# Minibinder design against an MqsA family antitoxin

The target is a type II toxin-antitoxin system MqsA family antitoxin from Rhodobacterales.

Target sequence: MTRSQERAANATCTCAICGHEGAKITMVDHEFDFKNGNKMHVLSASVPVVECDQCEEAYFAEGAEEIKHEAVCDFLGRLTPRAIVELRGKLNMSQAQLAKHTGIGIASIKRWEAGLVIQNAALDKQLRALEPRTEANPQRVWNPTFRTTISASAHERARNFSLRPNSNRQLEAA

Starting binder: SNFKRLKLKELHIRREPKNGLYPIEEIYEDEDGEIIPNPIPVSEKDLREFIADAKERGAKIIVH

A model of the two together, with the target as the first chain:
């Protein structure tokens, strides 16, 4: 997926730290830690970063958390938030209608589509079972492109790294 | 043949939050009787939504 790379490239913004109006957004290969059960993985994704020449600070730009979330979905072989919205659209259903049709709680569907949590493998399988019959090759959709490594140093780098909270994660009306 | 409707059987809630989040777990059963757990850490606000949904569906709510 290259959508965020093209949208973020050559953009400028106001630096959130010092207020400089010419801060630059660049795409950076970012390594981050992901725990899957007992096993730690290091994933890599190209994410937008704001770099400010005035204050010399750098921080993650809008969309970075979404890209990381999608990278984890791809690594696990699970539907991304966008894929769930698209599936629901193919079924011509609202979130409430999907909840009623499947028996899955609407609060979980809302959180999956918002990128707040990734559905577990069993619930993902149930969602994929809803795909229209014209979807012939579901196994090919989930080939991960990310490297996986178990490394103490990578784990410690990920622990010492923090992102600013995505304020949009709590916008659902409930 | 492939899709199996789910029924929410139980909602498990722990009283003590960890890092401001309550560990909860939805327990689903599919049409073949297979049990499908869905563990979720949630804020107190979101916890109310899960409780309301569980009550509406007639699921058993279990507090630990």
């Amino acid at each position: 997926m290259t959508r965020s790379q093209e949208r973020a490239a050559n953009a400028t913004c106001t630096c959130a730290i010092c207020g400089h109006e010419g801060a630059k957004i660049t795409m950076v290969d970012h390594e981050f830690d992901f725990k899957n059960g007992n096993k730690m993985h290091v994933l890599s994704a190209s994410v937008p970063v704001v770099e400010c020449d005035q204050c010399e600070e750098a921080y993650f730009a809008e969309g970075a958390e979404e890209i990381k979330h999608e990278a984890v979905c791809d690594f696990l072989g699970r539907l991304t938030p966008r894929a769930i919205v698209e599936l629901r659209g193919k079924l011509n259903m609202s979130q409430a209608q999907l909840a009623k049709h499947t028996g899955i709680g609407i609060a979980s569907i809302k959180r999956w589509e918002a990128g707040l949590v990734i559905q577990n493998a069993a619930l993902d399988k149930q969602l994929r079972a809803l795909e229209p019959r014209t979807e012939a090759n579901p196994q090919r959709v989930w080939n991960p492109t990310f490297r996986t490594t178990i490394s103490a140093s990578a784990h410690e780098r990920a622990r010492n790294f923090s992102l600013r909270p995505n304020s949009n994660r709590q916008l659902e009306a409930a | 043949s492939n899709f199996k409707r789910l029924k929410l059987k139980e909602l498990h809630i722990r009283r003590e939050p960890k890092n401001g989040l309550y560990p909860i777990e939805e327990i689903y059963e599919d049409e073949d009787g297979e049990i499908i757990p869905n563990p979720i850490p949630v804020s107190e606000k979101d916890l109310r939504e899960f409780i309301a949904d569980a009550k509406e569906r007639g699921a058993k709510i279990i507090v630990h």

All structures and binding outcomes here are computed predictions, not assay measurements.

## Trial 1: N to F at position 2

Binder N2, in the opening loop, only grazes target A129. With F there, computed binding is about level with the parent (the best design so far), which stays. The ring rests against target A129 and R133, but this extra packing seems to add little.

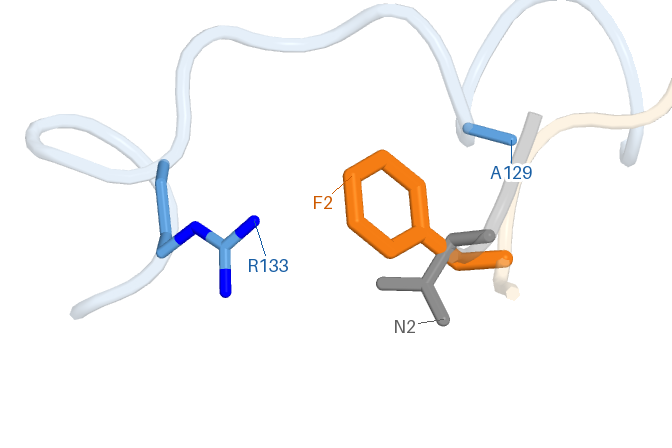
N to F at position 2, with the old side chain gray, the new one orange and target A129 and R133 blue. In every panel, a dashed line is a polar contact in that particular model; the text follows the consensus of the predictions, so the two can differ.

## Trial 2: R to H at position 57

R57, in the binder's helix, hydrogen-bonds to the backbone of target G103 and I104. The H variant is a better predicted binder and becomes the parent.

H57 packs on target G103. Binder D53 now packs on target G105, and binder D46 and E49 gain packing and a salt bridge, respectively, with target R111, although binder P41 loses its backbone bond to that arginine. The compact ring may let the helix settle better against this glycine-containing loop.

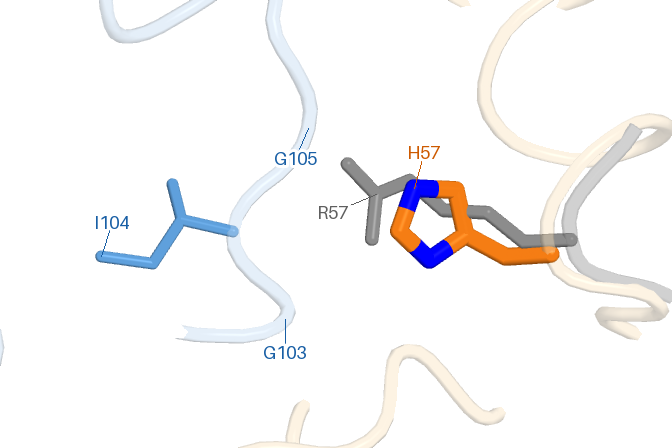
R to H at position 57, with the old binder laid onto the new pose beside target G103, I104 and G105.

## Trial 3: E to T at position 26

E26, on the binder's second strand, hydrogen-bonds to target S108. Computed binding goes down with T, so E stays. Threonine, probably too short to reach, makes no lasting contact. Binder N38 also trades its bond to target S108 for one to N120, and new packing by binder F3 and Y28 apparently does not compensate.

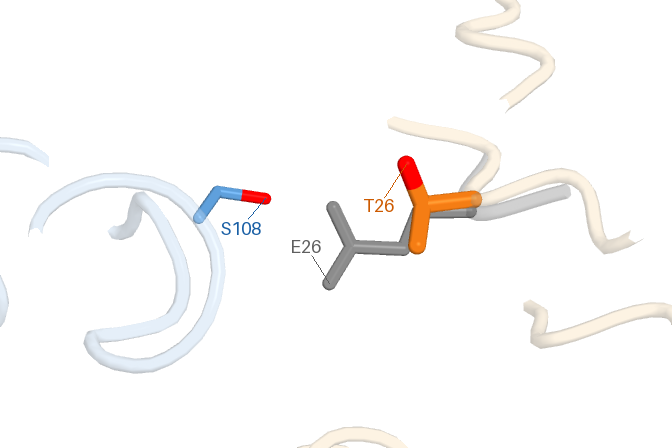
E to T at position 26, with target S108.

## Trial 4: N to D at position 19

Binder N19 lies in a loop with no stable target contact. The D variant ranks about the same and is not kept. It also stays clear of the target, so its charge presumably has no partner.

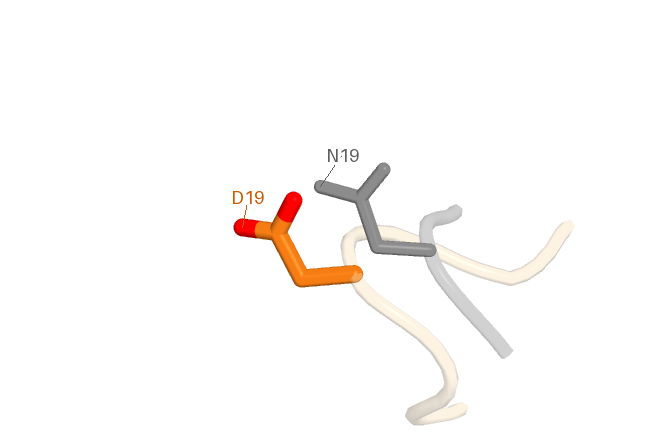
N to D at position 19, with no target residue near enough to draw.

## Trial 5: K to L at position 4

Binder K4, in the opening loop, hydrogen-bonds through its backbone to target Q126. Predicted binding is essentially unchanged with L, and the parent stands. L4 merely brushes target Q126, suggesting that neither the lysine's charge nor that bond is critical.

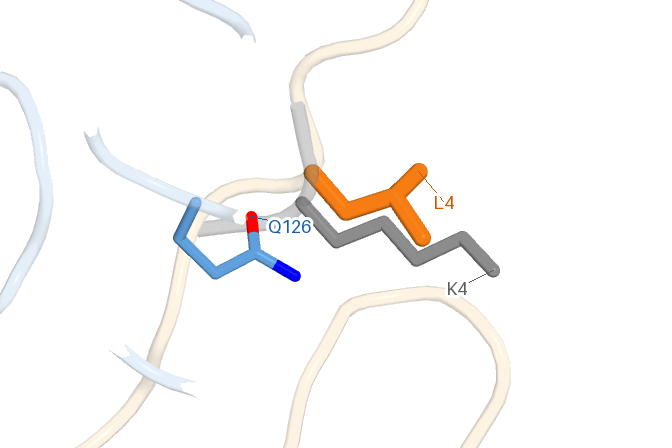
K to L at position 4, with target Q126.

## Trial 6: I to D at position 40 and G to K at position 58

I40, on the binder's third strand, lightly touches target S108 and V117, while loop residue G58 has no steady contact. Together the replacements are predicted to strengthen binding, and both enter the new parent.

D40 forms a salt bridge with target R111 and packs on V117, while K58 remains off the interface. Target R111 also regains the backbone bond from binder P41 and picks up packing from binder V42, but loses its bridge to binder E49. The new charge pair is a plausible cause, though neither replacement is tested alone.

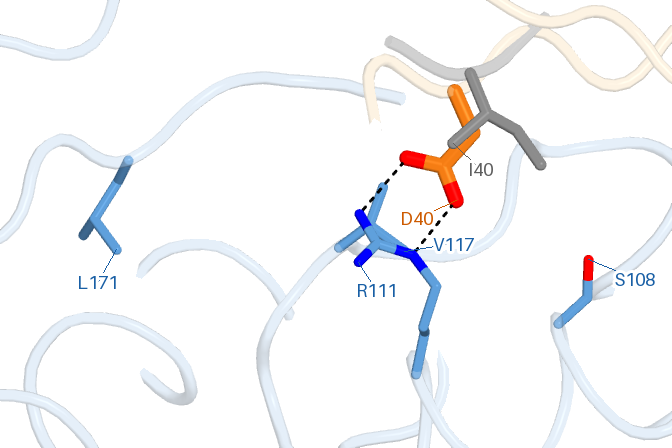
I to D at position 40, with target S108, R111, V117 and L171.

## Trial 7: E to A at position 49

In this parent, E49 on the binder's helix forms a salt bridge with target K110. Alanine leaves computed binding about where it was and is not adopted. A49 only skims target A107, so the bridge appears dispensable.

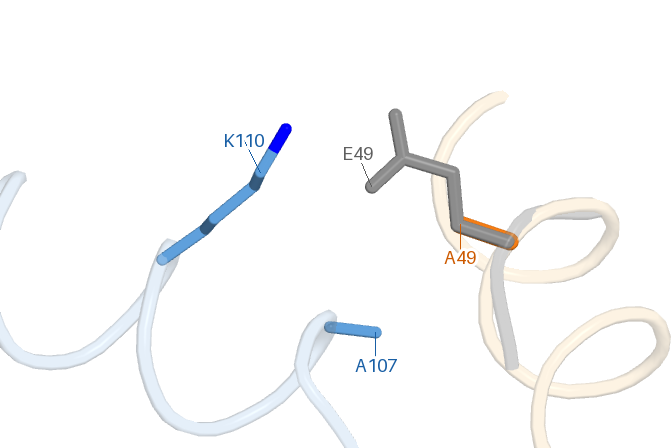
E to A at position 49, with target A107 and K110.

## Trial 8: N to I at position 2 and D to E at position 46

Binder N2 grazes target A129, and helix residue D46 packs and forms a salt bridge with target R111. The pair ranks level with the parent, which stays. I2 is as marginal as N2, and E46 keeps both interactions, while binder E49 loses its bridge to target K110. Either acid seems to serve at 46.

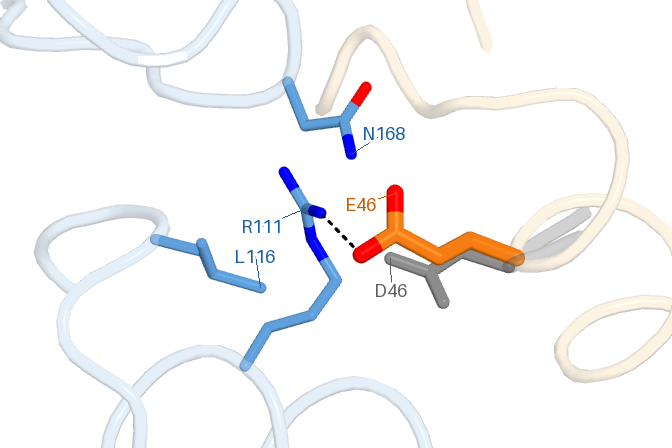
D to E at position 46, with target R111, L116 and N168.

## Trial 9: R to F at position 5 and D to N at position 53

Binder loop residue R5 hydrogen-bonds to the backbone of target K100 and H101. Helix residue D53 packs on target G105 and bonds to the backbone of I106 and A107. The variant is a far poorer predicted binder and is dropped.

No reliable pose emerges. Arginine and aspartate suit the exposed carbonyls and amides at opposite ends of helices, so both replacements may disturb such pairings, but their effects cannot be separated.

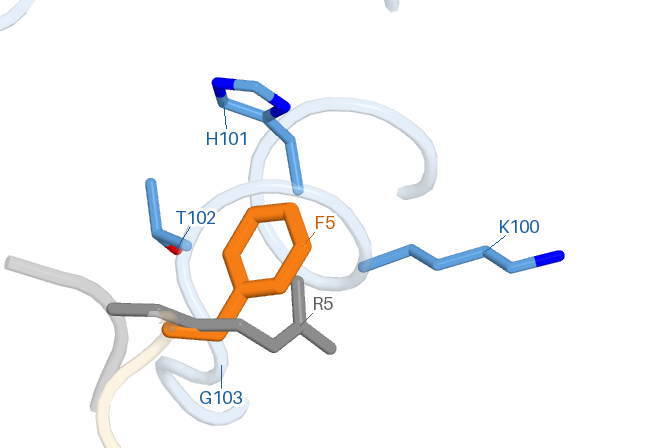
R to F at position 5, with the variant laid onto the parent's pose beside target K100, H101, T102 and G103.

## Trial 10: D to R at position 46

Binder D46 pairs with target R111. Reversing its charge is predicted to diminish binding greatly, and D stays. The binder takes a different pose, in which R46 has no steady partner. Since E is tolerated here, the likely cause is losing the acid and bringing like charges together.

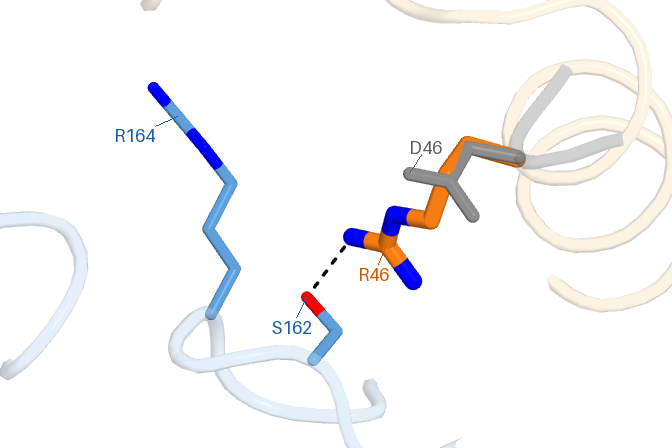
D to R at position 46, with the old binder laid onto the new pose near target S162 and R164.

## Trial 11: F to L at position 3

Binder F3, in the opening loop, packs on target T102, Q126, A129 and L130. Computed binding holds roughly steady with L, and the parent is retained. L3 reaches only target L130, and binder K4 loses its backbone bond to target Q126. A smaller hydrophobic group seems sufficient.

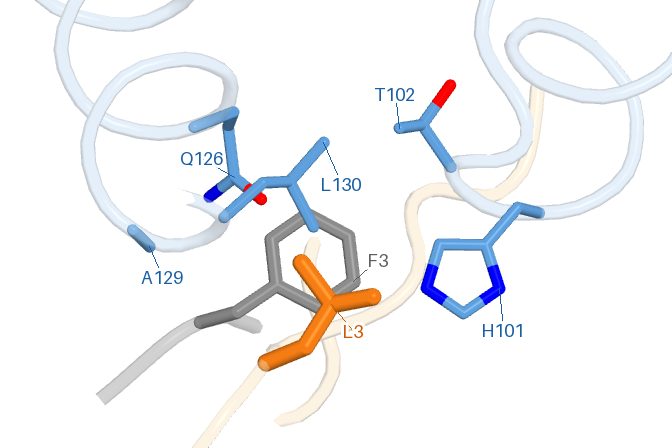
F to L at position 3, with target H101, T102, Q126, A129 and L130.

## Trial 12: D to E at position 40 and H to R at position 57

Binder D40 engages target R111 and V117, and H57 packs on target G103. The combination ranks worse and is discarded.

E40 keeps the salt bridge but leaves target V117, while R57 packs on and bonds to target G103. Binder L6 gains packing on target G103, but binder P41, F50 and D53 each lose an interaction. The result agrees with trial 2's preference for histidine, although the longer acid may contribute too.

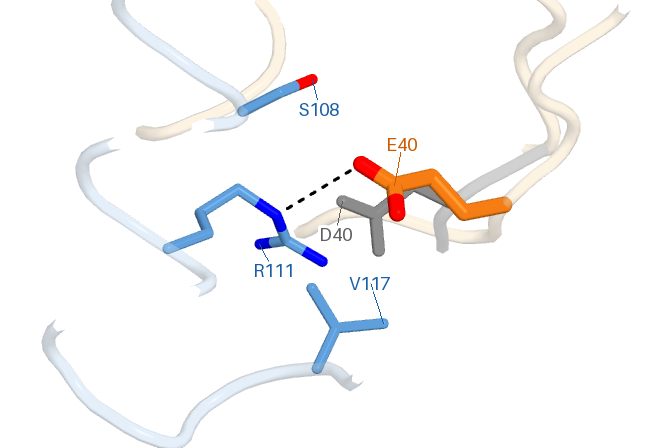
D to E at position 40, with target S108, R111 and V117.

## Trial 13: P to E at position 41 and E to A at position 49

Binder P41, on the third strand, bonds through its backbone to target R111, and E49 pairs with target K110. Predicted binding shows no real change, so neither replacement is kept. E41 preserves the bond, which needs no particular side chain. A49 again just brushes target A107, and binder D46 loses its packing on target R111.

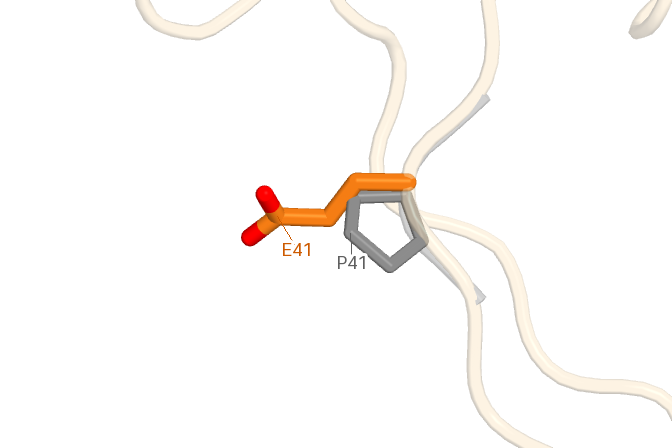
P to E at position 41, with no target residue near enough to draw.

## Trial 14: L to F at position 6 and F to W at position 50

L6, on the binder's first strand, makes a backbone-to-backbone bond with target T102 and packs on I104. Helix residue F50 packs on target A107, S108 and R111. Computed binding falls sharply, and the parent stays.

F6 keeps its contacts and adds target L123 and Q126, while W50 touches the same residues as before. Binder D40 gains packing on target R111, but binder V42 and D46 lose theirs, and I36 leaves target L123. One or both larger rings may crowd the interface, though the contacts alone do not explain so large a drop.

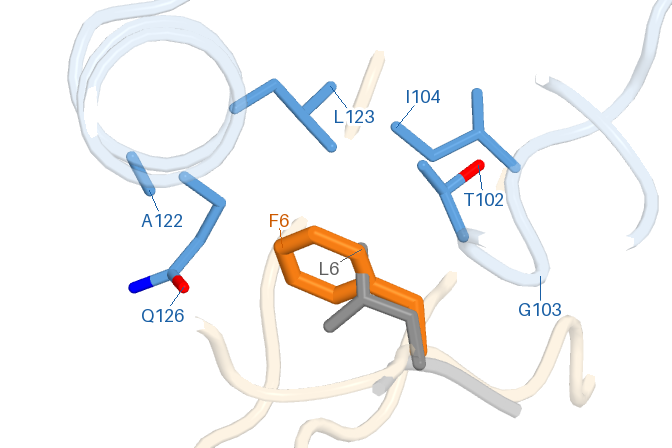
L to F at position 6, with target T102, G103, I104, A122, L123 and Q126.

## Trial 15: P to A at position 37 and D to A at position 40

On the binder's third strand, P37 bonds through its backbone to target N120, and D40 engages target R111 and V117. The pair is predicted to weaken binding and is not carried forward. A37 keeps its bond, whereas A40 loses steady contact. The missing salt bridge is the likelier cause, but losing proline's rigidity could also matter.

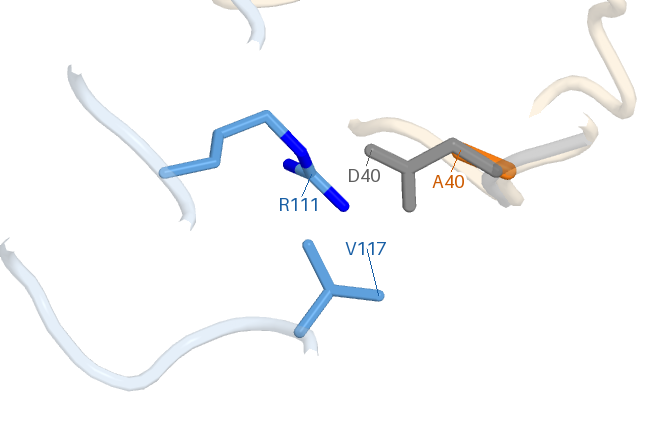
D to A at position 40, with target R111 and V117.

## Trial 16: N to Q at position 38

Binder N38, on the third strand, hydrogen-bonds to target S108 and packs on L123. The Q variant is a comparable predicted binder, and N stays. The longer amide leaves target S108, packs on W112, Q119 and L123, and bonds to the backbone of N120. Binder L6, Y28 and D40 gain contacts while F3, D46 and E49 lose some, apparently an even trade.

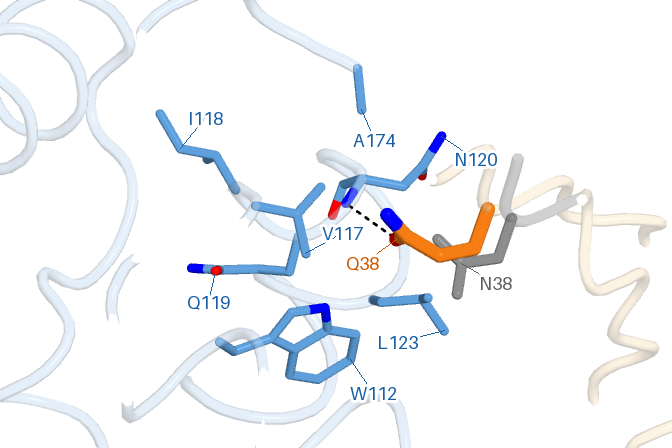
N to Q at position 38, with target W112, V117, I118, Q119, N120, L123 and A174.

## Trial 17: P to E at position 41 and K to S at position 45

Binder P41 bonds through its backbone to target R111, while helix residue K45 has no lasting contact. This variant ranks alongside the parent, which is kept. E41 again retains the bond and S45 stays off the target, so neither side chain seems important. Binder F3 and D46 lose some packing without evident cost.

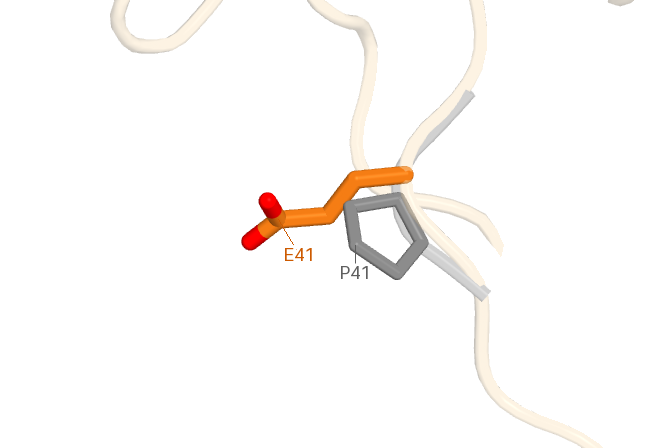
P to E at position 41, with no target residue close enough to show.

## Trial 18: Y to N at position 28

Y28, on the binder's second strand, packs on target I104 and hydrogen-bonds to the backbone of G105. With N, computed binding goes down steeply, so Y stays. No trustworthy pose is found. Asparagine probably can neither cover the isoleucine nor reach the backbone as tyrosine does.

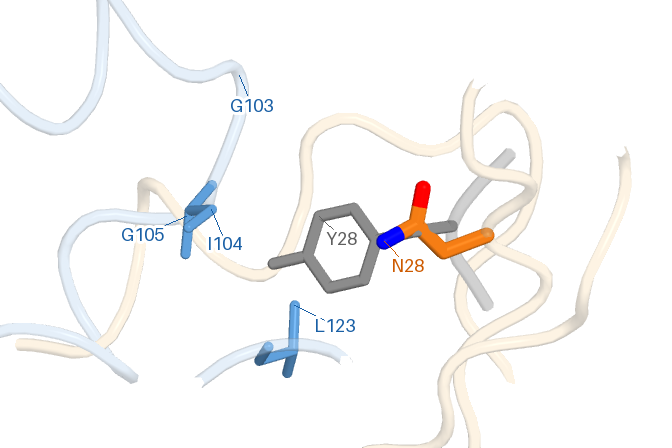
Y to N at position 28, with the variant laid onto the parent's pose beside target G103, I104, G105 and L123.

## The final design

The best design comes from trial 6 and carries R to H at position 57, I to D at position 40 and G to K at position 58. It is a far better predicted binder than the start, and its interface is modelled with confidence.

Final binder: SNFKRLKLKELHIRREPKNGLYPIEEIYEDEDGEIIPNPDPVSEKDLREFIADAKEHKAKIIVH

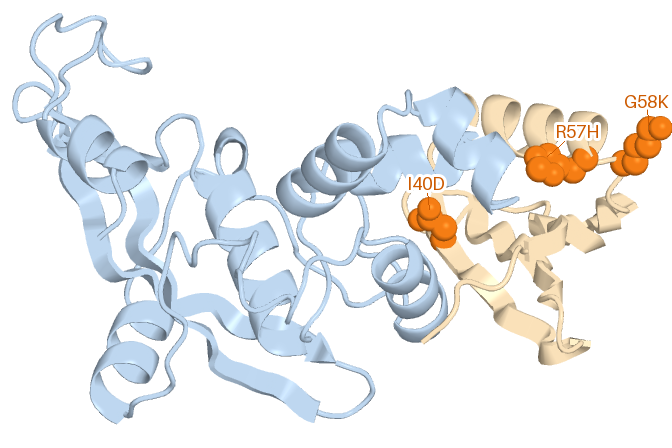
The final complex, with the target pale blue, the binder pale orange and side chains that differ from the start as orange spheres.

## What the target wants from a binder

The predictions favor acids facing target R111: D at binder position 40 and D or E at 46. Along target G103 to S108, they favor the binder's aromatic Y28, a compact H57 and E26 reaching the serine. Binder R5 and D53, which bond to the target's backbone, and hydrophobic L6 and F50 are best retained, although each was changed only as part of a pair.

Binder positions 2, 3, 4, 19, 38, 41, 45 and 49 tolerate the replacements tried, and extra contacts there bring no predicted gain. The predictions argue against a positive charge at 46, short side chains at 26 or 28, and enlarging 6 and 50 together.